Editing a nanobody against a Muribaculaceae N-acetyltransferase

The target is an N-acetyltransferase from Muribaculaceae.

Target sequence: MIIQEQKWANHTRILIVDEYASVQLEIFDKPQFGSLNITAFIYNLWTDPDHRRKGYAKRMLAAAEREAASHGQSSVFLDWNLKDTPQAIREWYMRNGYAEVGFNSTGDYSRLKKELNTTKR

Starting nanobody: QVQLVESVGGLVQPGDSLRLSCAASGPYIGHYSLAWFRQVPGKEREFVSHIIRDGSTLYADSVEGRFTISRDSAKRTVYLQMNTLAPEDTAAYYCAAALLNYLSSNIERFVNSWGQGTLVTVSS

Folding the sequences together gives this model.
Amino acid sequence: MIIQEQKWANHTRILIVDEYASVQLEIFDKPQFGSLNITAFIYNLWTDPDHRRKGYAKRMLAAAEREAASHGQSSVFLDWNLKDTPQAIREWYMRNGYAEVGFNSTGDYSRLKKELNTTKR
Amino acid sequence: QVQLVESVGGLVQPGDSLRLSCAASGPYIGHYSLAWFRQVPGKEREFVSHIIRDGSTLYADSVEGRFTISRDSAKRTVYLQMNTLAPEDTAAYYCAAALLNYLSSNIERFVNSWGQGTLVTVSS
């Protein structure tokens, strides 16, 4: 597993890449405008089609969550496409501690949030 | 760290063809989708073409039917075949890499690495 940090003017991007999976994490220097106060966003979770259902996606998601926690984040957000994604994927996120908190501006995506447990700090 | 190096561009005449290449290197480079962008002097950088891991492609309306994006079997080189070039195609052309596996004309916000750019001039 390779973890690469990229510094940008207003945010930090963390790339997490493995043989069969990848994910990106965005950490914003300041809260994004909106009632949700977003500072950490997970996107582009991907698993090699020939290696699905082998826990690679869960490991990538957990890695992104640990990186967010190590950067002082108490929660993470992601968007889930309502049109093209099976209900089993929604249930999978729920089993991994995500909850629906709204929609994106166009309503095409459900916005999910997970509270990160950092009590061992 | 993904690194991208474009081939030398050129000065061509209207109606000519030109092929650009971009050498992509770095760990797990085959997971990255690759794209071409261009920037006309004094204007914003614009999307040209995108190729994802499965070989699927997307083109800007302005180049569709004239330009072809392709990638070698080792996934280390992306090409842009530019046919029927016109003066409006004059720009600096940039290779780009991003960790996403869907076609998007809005890929720019997800770009992780840029090439240095190469100038293509189509004389009038």

All structures and outcomes here are computed from models of the complex rather than measured.

The first mutant, His31→Leu + Leu34→Met, is a poorer predicted binder than the starting nanobody, which remains the working design. In CDR1, His31 packs against target Val17 and Trp46 and hydrogen bonds to the target backbone at Asp18 and Glu19. Leucine has no polar side-chain atoms and keeps only the Trp46 contact. Position 34 makes no consistent contact with either side chain. Elsewhere, binder Tyr28 gains a hydrogen bond to target Asp18 and binder Leu99 reaches target Ser22, evidently without making up the difference.

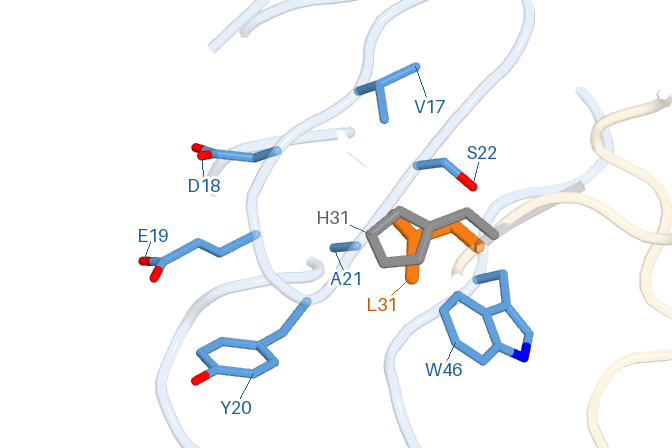
His31→Leu, with the old side chain gray, the new one orange, and target residues including Val17, Asp18, Glu19 and Trp46 blue. Each close-up shows one of several predicted models, with close polar atoms joined by dashes; the text follows the consensus of the predictions, so the two can differ.

With Tyr32→His + Tyr102→Phe, computed binding goes down sharply. The contacts offer little explanation: Tyr32 in CDR1 only grazes target Leu15 and Val17, and Tyr102 in CDR3 only grazes target Asn44. Yet the mutant cannot be placed reliably on the target, so one or both tyrosines may help shape the binding loops.

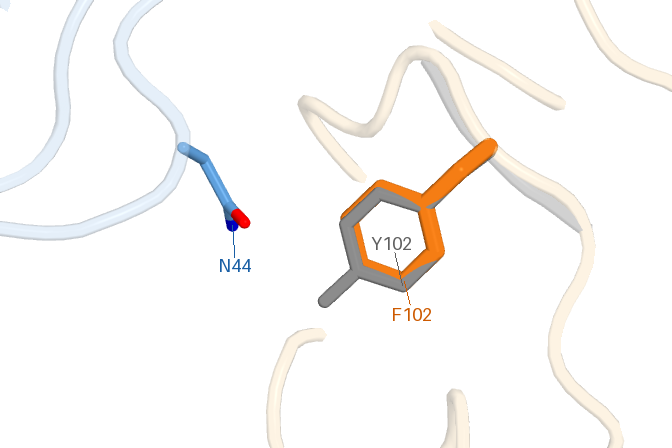
Tyr102→Phe beside target Asn44, with the mutant laid onto the working design's pose.

Tyr32→Arg + Arg109→Phe is computed to be strongly unfavorable, leaving no dependable binding position. Arg109 in CDR3 makes a backbone hydrogen bond to target Arg13, which phenylalanine could in principle retain. This pair also replaces Tyr32, now putting a charge near hydrophobic target side chains, but the two effects cannot be separated.

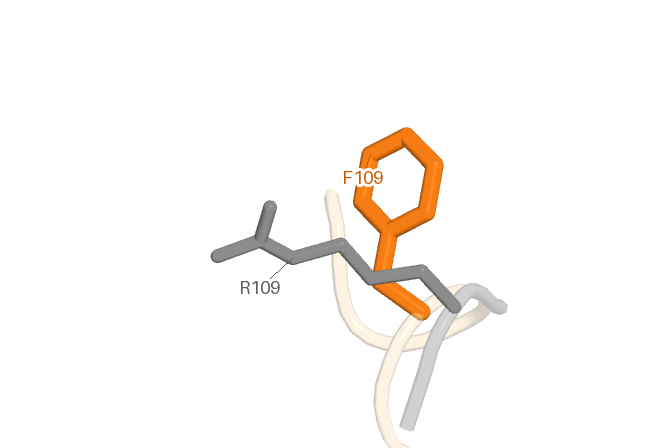
Arg109→Phe laid onto the working design's pose, with no target residue close enough to draw.

The modelled interface deteriorates greatly with Leu99→Asn + Tyr102→Trp, both in CDR3. Leu99 lies against target strand residues Leu15, Val17 and Gln24, while its backbone hydrogen bonds to target Gln24 and Asn44. The mutant has no settled pose. Polar asparagine is probably a poor match for this largely hydrophobic patch, although the bulky tryptophan may contribute.

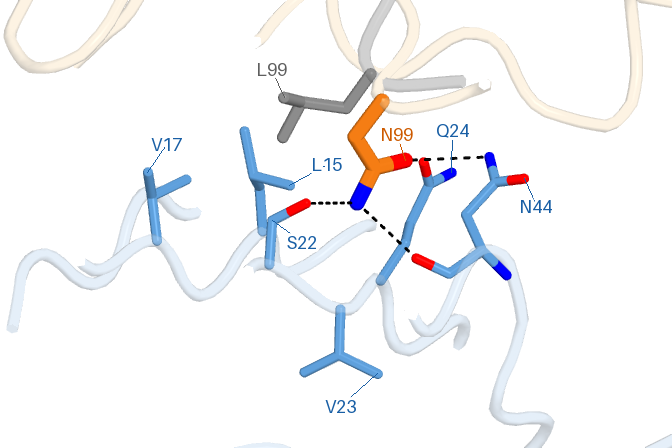
Leu99→Asn among target Leu15, Val17, Gln24 and Asn44.

His31→Val + Asn101→Gln is a better predicted binder and becomes the working design. Val31 gives up histidine's hydrogen bonds but, unlike leucine, touches both target Val17 and Trp46. Gln101 in CDR3 rests on Trp46 as asparagine does, and binder Leu99 adds a contact with target Ser22. The hydrogen bonds at position 31 thus appear dispensable, and a compact branched side chain may fit well there, but either edit could supply the gain.

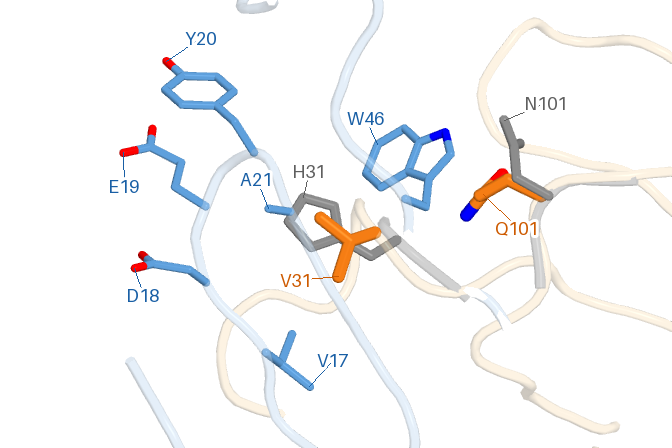
His31→Val + Asn101→Gln with target Val17 through Ala21 and Trp46.

For Tyr28→Thr + Asn112→Glu, predicted affinity is much lower, and the docking becomes uncertain. Tyr28 in CDR1 spreads across target Ile2, Val17, Asp18 and Glu19, a surface that threonine is probably too small to cover. Asn112 in CDR3 packs against target Leu15 and forms a backbone hydrogen bond to target Gln6. Glutamate would bring a charge beside that leucine, so both edits are plausible causes.

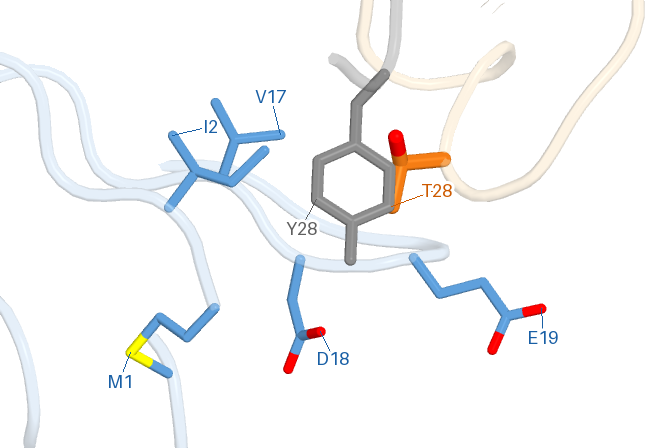
Tyr28→Thr with target Met1, Ile2, Val17, Asp18 and Glu19.

Computed binding goes down with Arg109→Gln + Asn112→Thr. Gln109 preserves the backbone hydrogen bond to target Arg13, whereas Thr112 only brushes target Gln6 and Leu15. Binder Leu99 also loses its contact with target Ser22 and its bond to target Asn44, although binder Val31 gains target Tyr20. The pattern suggests that CDR3 sits less snugly, perhaps because threonine branches close to the backbone.

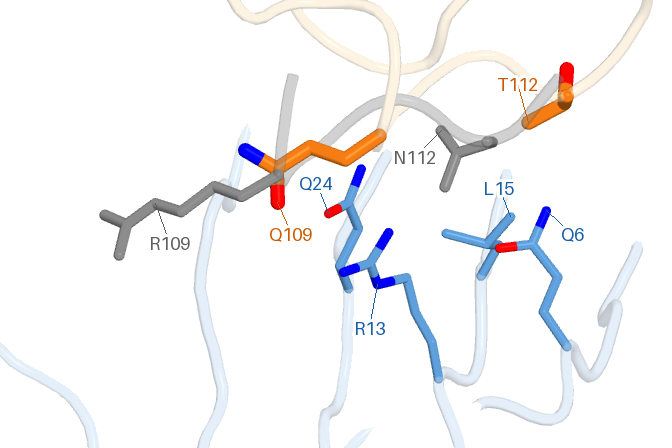
Arg109→Gln + Asn112→Thr near target Gln6, Arg13, Leu15 and Gln24.

The single edit Asn112→Ser gives a poorer predicted binder. Serine makes its backbone hydrogen bond to target Gln4 instead of Gln6 and no longer packs against target Leu15. Binder Val31 again picks up target Tyr20, without rescuing the mutant. Asparagine's extra reach seems to help hold this part of CDR3 in place on the target strands.

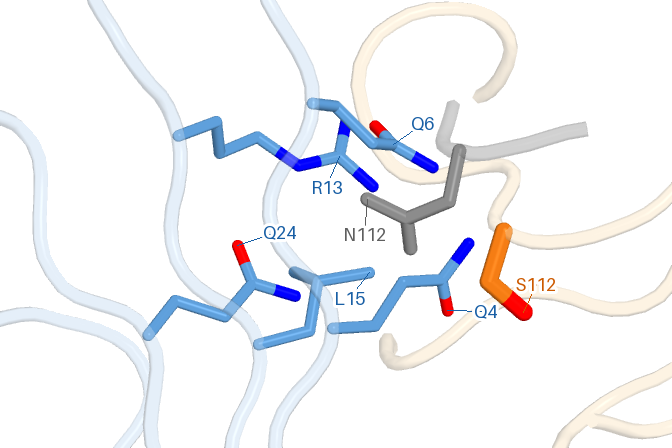
Asn112→Ser near target Gln4, Gln6 and Leu15.

With Pro27→Arg + Arg53→Pro, the modelled interface improves, and both edits join the working design. Arg27 in CDR1 keeps proline's contact with target Ile2. Pro53 in CDR2 still meets target Trp46 but gives up a salt bridge to target Asp48. Meanwhile binder Val31 gains packing against target Tyr20, and binder Gln101 gains a hydrogen bond to target Ser22. Because proline restricts the backbone, removing one and adding another may let the loops settle differently, though neither edit is tested alone.

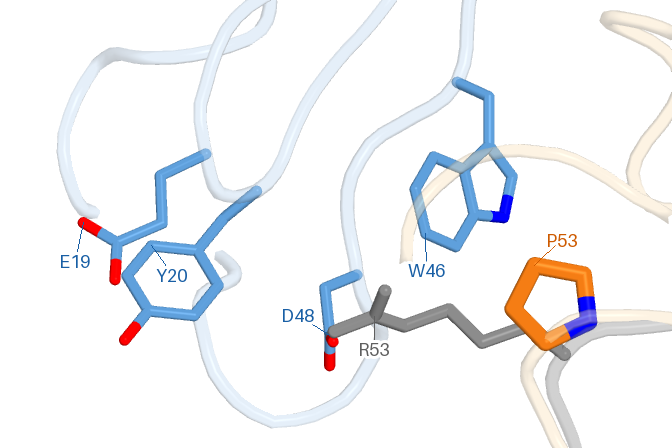
Arg53→Pro with target Glu19, Tyr20, Trp46 and Asp48.

Tyr28→Lys + Gln101→Glu is a far poorer predicted binder, with no trustworthy placement on the target. Lysine lacks the flat ring that Tyr28 lays over target Ile2 and Val17. Glutamate has the shape of Gln101, but its side chain carries a charge and cannot donate a hydrogen bond, which may suit target Ser22 and Trp46 less well.

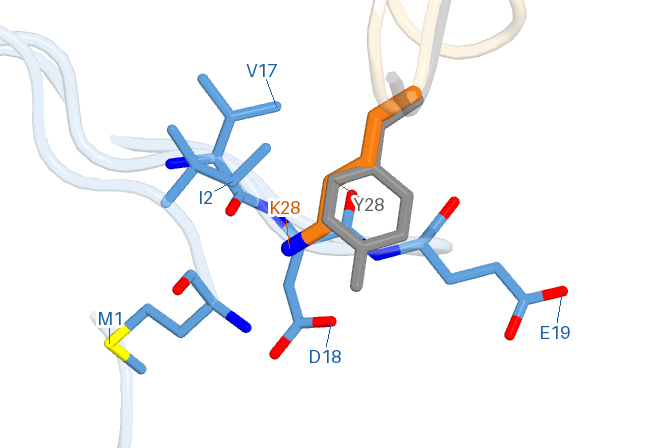
Tyr28→Lys laid onto the working design's pose, near target Ile2, Val17, Asp18 and Glu19.

On its own, Gln101→Phe is computed to be highly unfavorable. Glutamine both leans on target Trp46 and hydrogen bonds to target Ser22. An aromatic ring might seem a natural partner for tryptophan, but no convincing complex emerges. Since the earlier asparagine is tolerated without the Ser22 bond, the ring's bulk or lack of polarity probably matters beyond the loss of that bond.

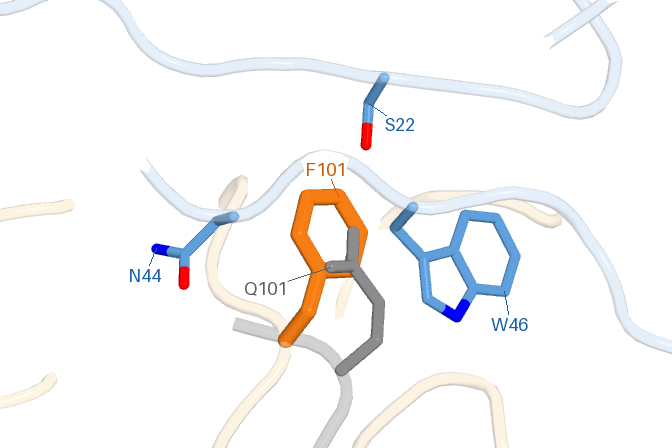
Gln101→Phe with target Ser22, Asn44 and Trp46.

Predicted affinity is lower for Asn112→Phe. Phenylalanine retains both the backbone hydrogen bond to target Gln6 and the packing against target Leu15, and the losses appear elsewhere. Binder Val31 leaves target Tyr20, while target Asn44 loses its bond with binder Leu99 and its contact with binder Phe110. Accommodating the larger ring may shift the rest of the nanobody.

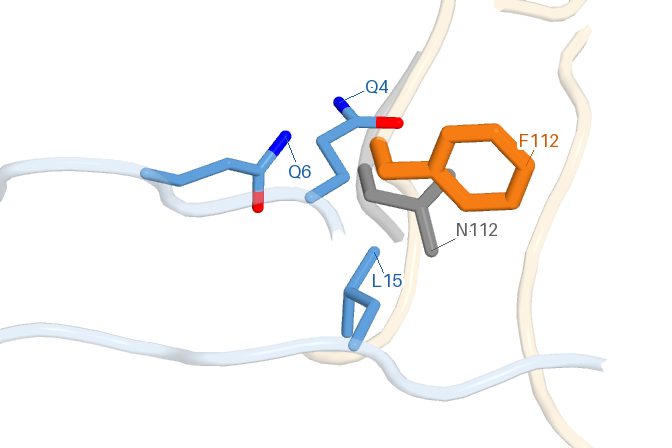
Asn112→Phe with target Gln4, Gln6 and Leu15.

For Leu100→Tyr + Asn112→Lys, computed binding goes down steeply, and the nanobody's position is unresolved. Leu100 in CDR3 has only a marginal contact with target Asn44, so its contacts say little about the result. Lysine at 112 would put a long, positive side chain by target Leu15 and near target Arg13, a possible mismatch that this pair does not isolate.

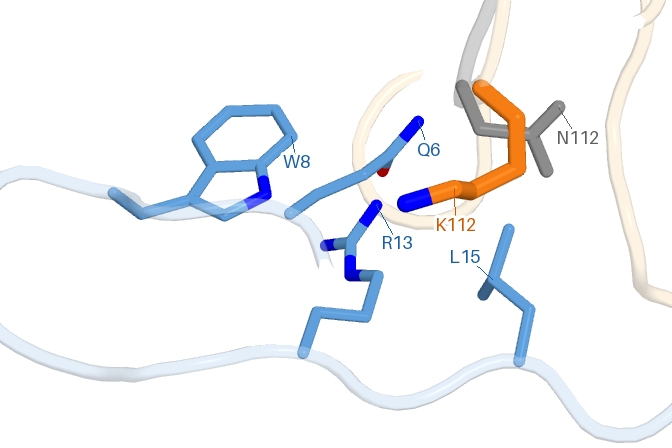
Asn112→Lys laid onto the working design's pose, near target Gln6, Trp8, Arg13 and Leu15.

Tyr32→Val makes the modelled interface deteriorate severely. In the current working design Tyr32 packs against target Val17, and with valine there is no reliable pose. This single edit shows that the tyrosine matters despite its modest contact. Its ring may both reach the target and support neighboring binder loops, which would also fit the results for the histidine and arginine mutants.

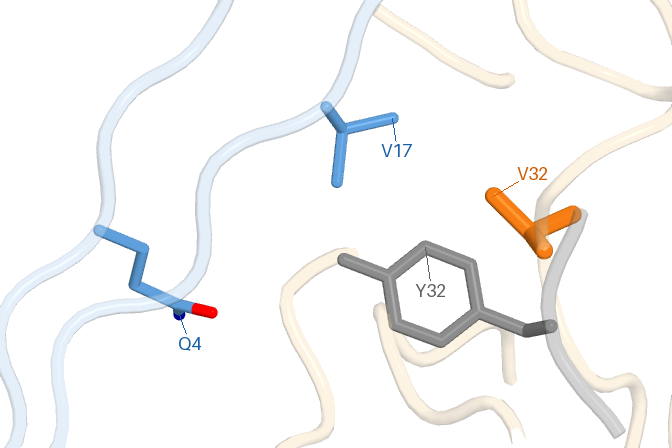
Tyr32→Val with target Gln4 and Val17.

Tyr28→Thr + Arg109→Ile has much lower predicted affinity and no well-defined docking. Threonine again removes the ring that covers target Ile2 and Val17 through Glu19. Arg109, besides its backbone bond, now forms a salt bridge with target Glu26 and a hydrogen bond to target Tyr43, despite lying near the like charge of target Arg13. Isoleucine can make neither side-chain interaction, so either edit could be costly.

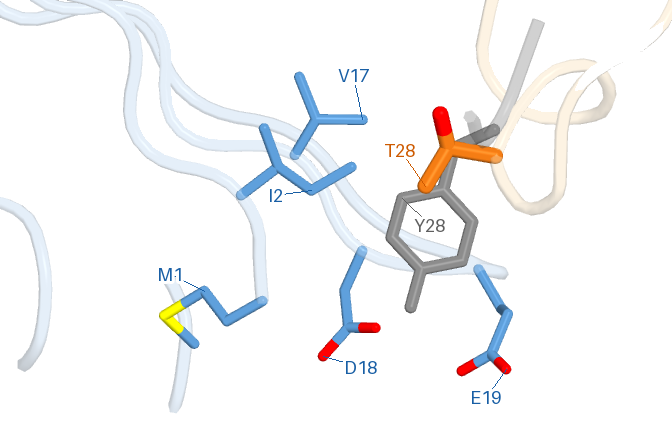
Tyr28→Thr beside target Ile2, Val17, Asp18 and Glu19.

The pair Tyr28→Arg + Asn112→Asp is computed to be very unfavorable. Arginine might be expected to complement target Asp18 and Glu19, and aspartate is nearly the same shape as asparagine, yet the mutant finds no credible binding position. Tyrosine's packing may count for more than charge pairing, or a charge beside target Leu15 may be poorly tolerated.

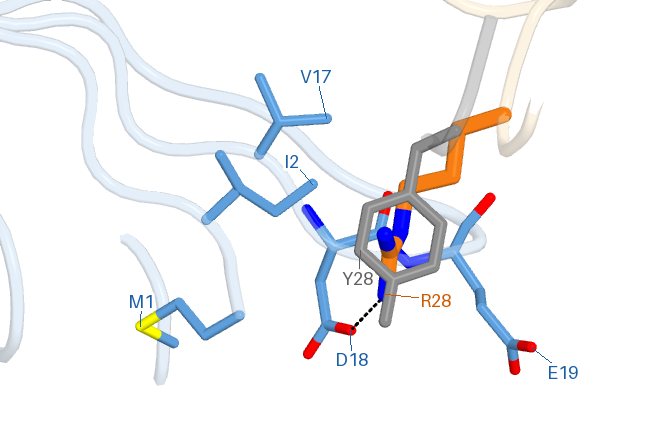
Tyr28→Arg with target Met1, Ile2, Val17, Asp18 and Glu19.

With Phe110→Trp, computed binding goes up, and the edit is carried forward. In the working design, Phe110 in CDR3 packs only against target Asn44. Tryptophan keeps that contact and extends to target Gln24 and Tyr43. Its larger ring system appears to cover more of the strand surface while preserving the position's aromatic character.

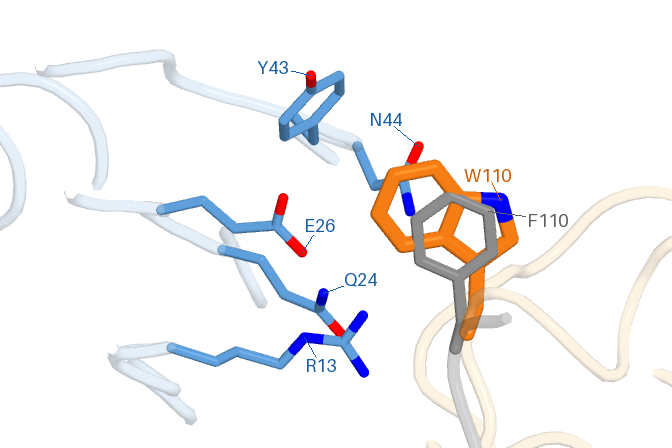
Phe110→Trp with target Arg13, Gln24, Glu26, Tyr43 and Asn44.

This mutant is the best design overall and a far better predicted binder than the starting nanobody, with a confidently modelled interface. It carries Pro27→Arg + His31→Val + Arg53→Pro + Asn101→Gln + Phe110→Trp.

Final sequence: QVQLVESVGGLVQPGDSLRLSCAASGRYIGVYSLAWFRQVPGKEREFVSHIIPDGSTLYADSVEGRFTISRDSAKRTVYLQMNTLAPEDTAAYYCAAALLQYLSSNIERWVNSWGQGTLVTVSS

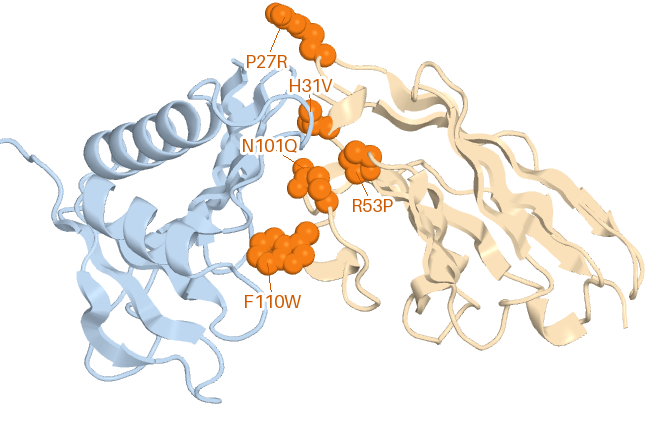
The final complex, with the target pale blue, the binder pale orange and the side chains that differ from the start as orange spheres.

Against this target, the predictions favor an interface carried by CDR1 and CDR3. In CDR1 they favor aromatic Tyr28 over target Ile2 and Val17 through Glu19, Tyr32 against target Val17, and compact Val31 against target Tyr20 and Trp46. Binder Arg27 and Pro53 are favored as a pair, with no apparent need for a salt bridge to target Asp48.

In CDR3 they favor hydrophobic Leu99 on target Leu15 and Val17, a neutral amide at 101 beside target Ser22 and Trp46, and a large aromatic at 110 across target Gln24, Tyr43 and Asn44. Backbone hydrogen bonds join binder Arg109 and Val111 to target Arg13 and binder Asn112 to target Gln6, while Arg109 also pairs with target Glu26.

The clearest things to avoid are valine at binder position 32, phenylalanine at 101, and serine or phenylalanine at 112, each computed to be unfavorable alone. Paired edits also argue, less directly, against replacing binder Tyr28 or Arg109, putting leucine at 31, making 99 polar, or introducing a charge at 101 or 112.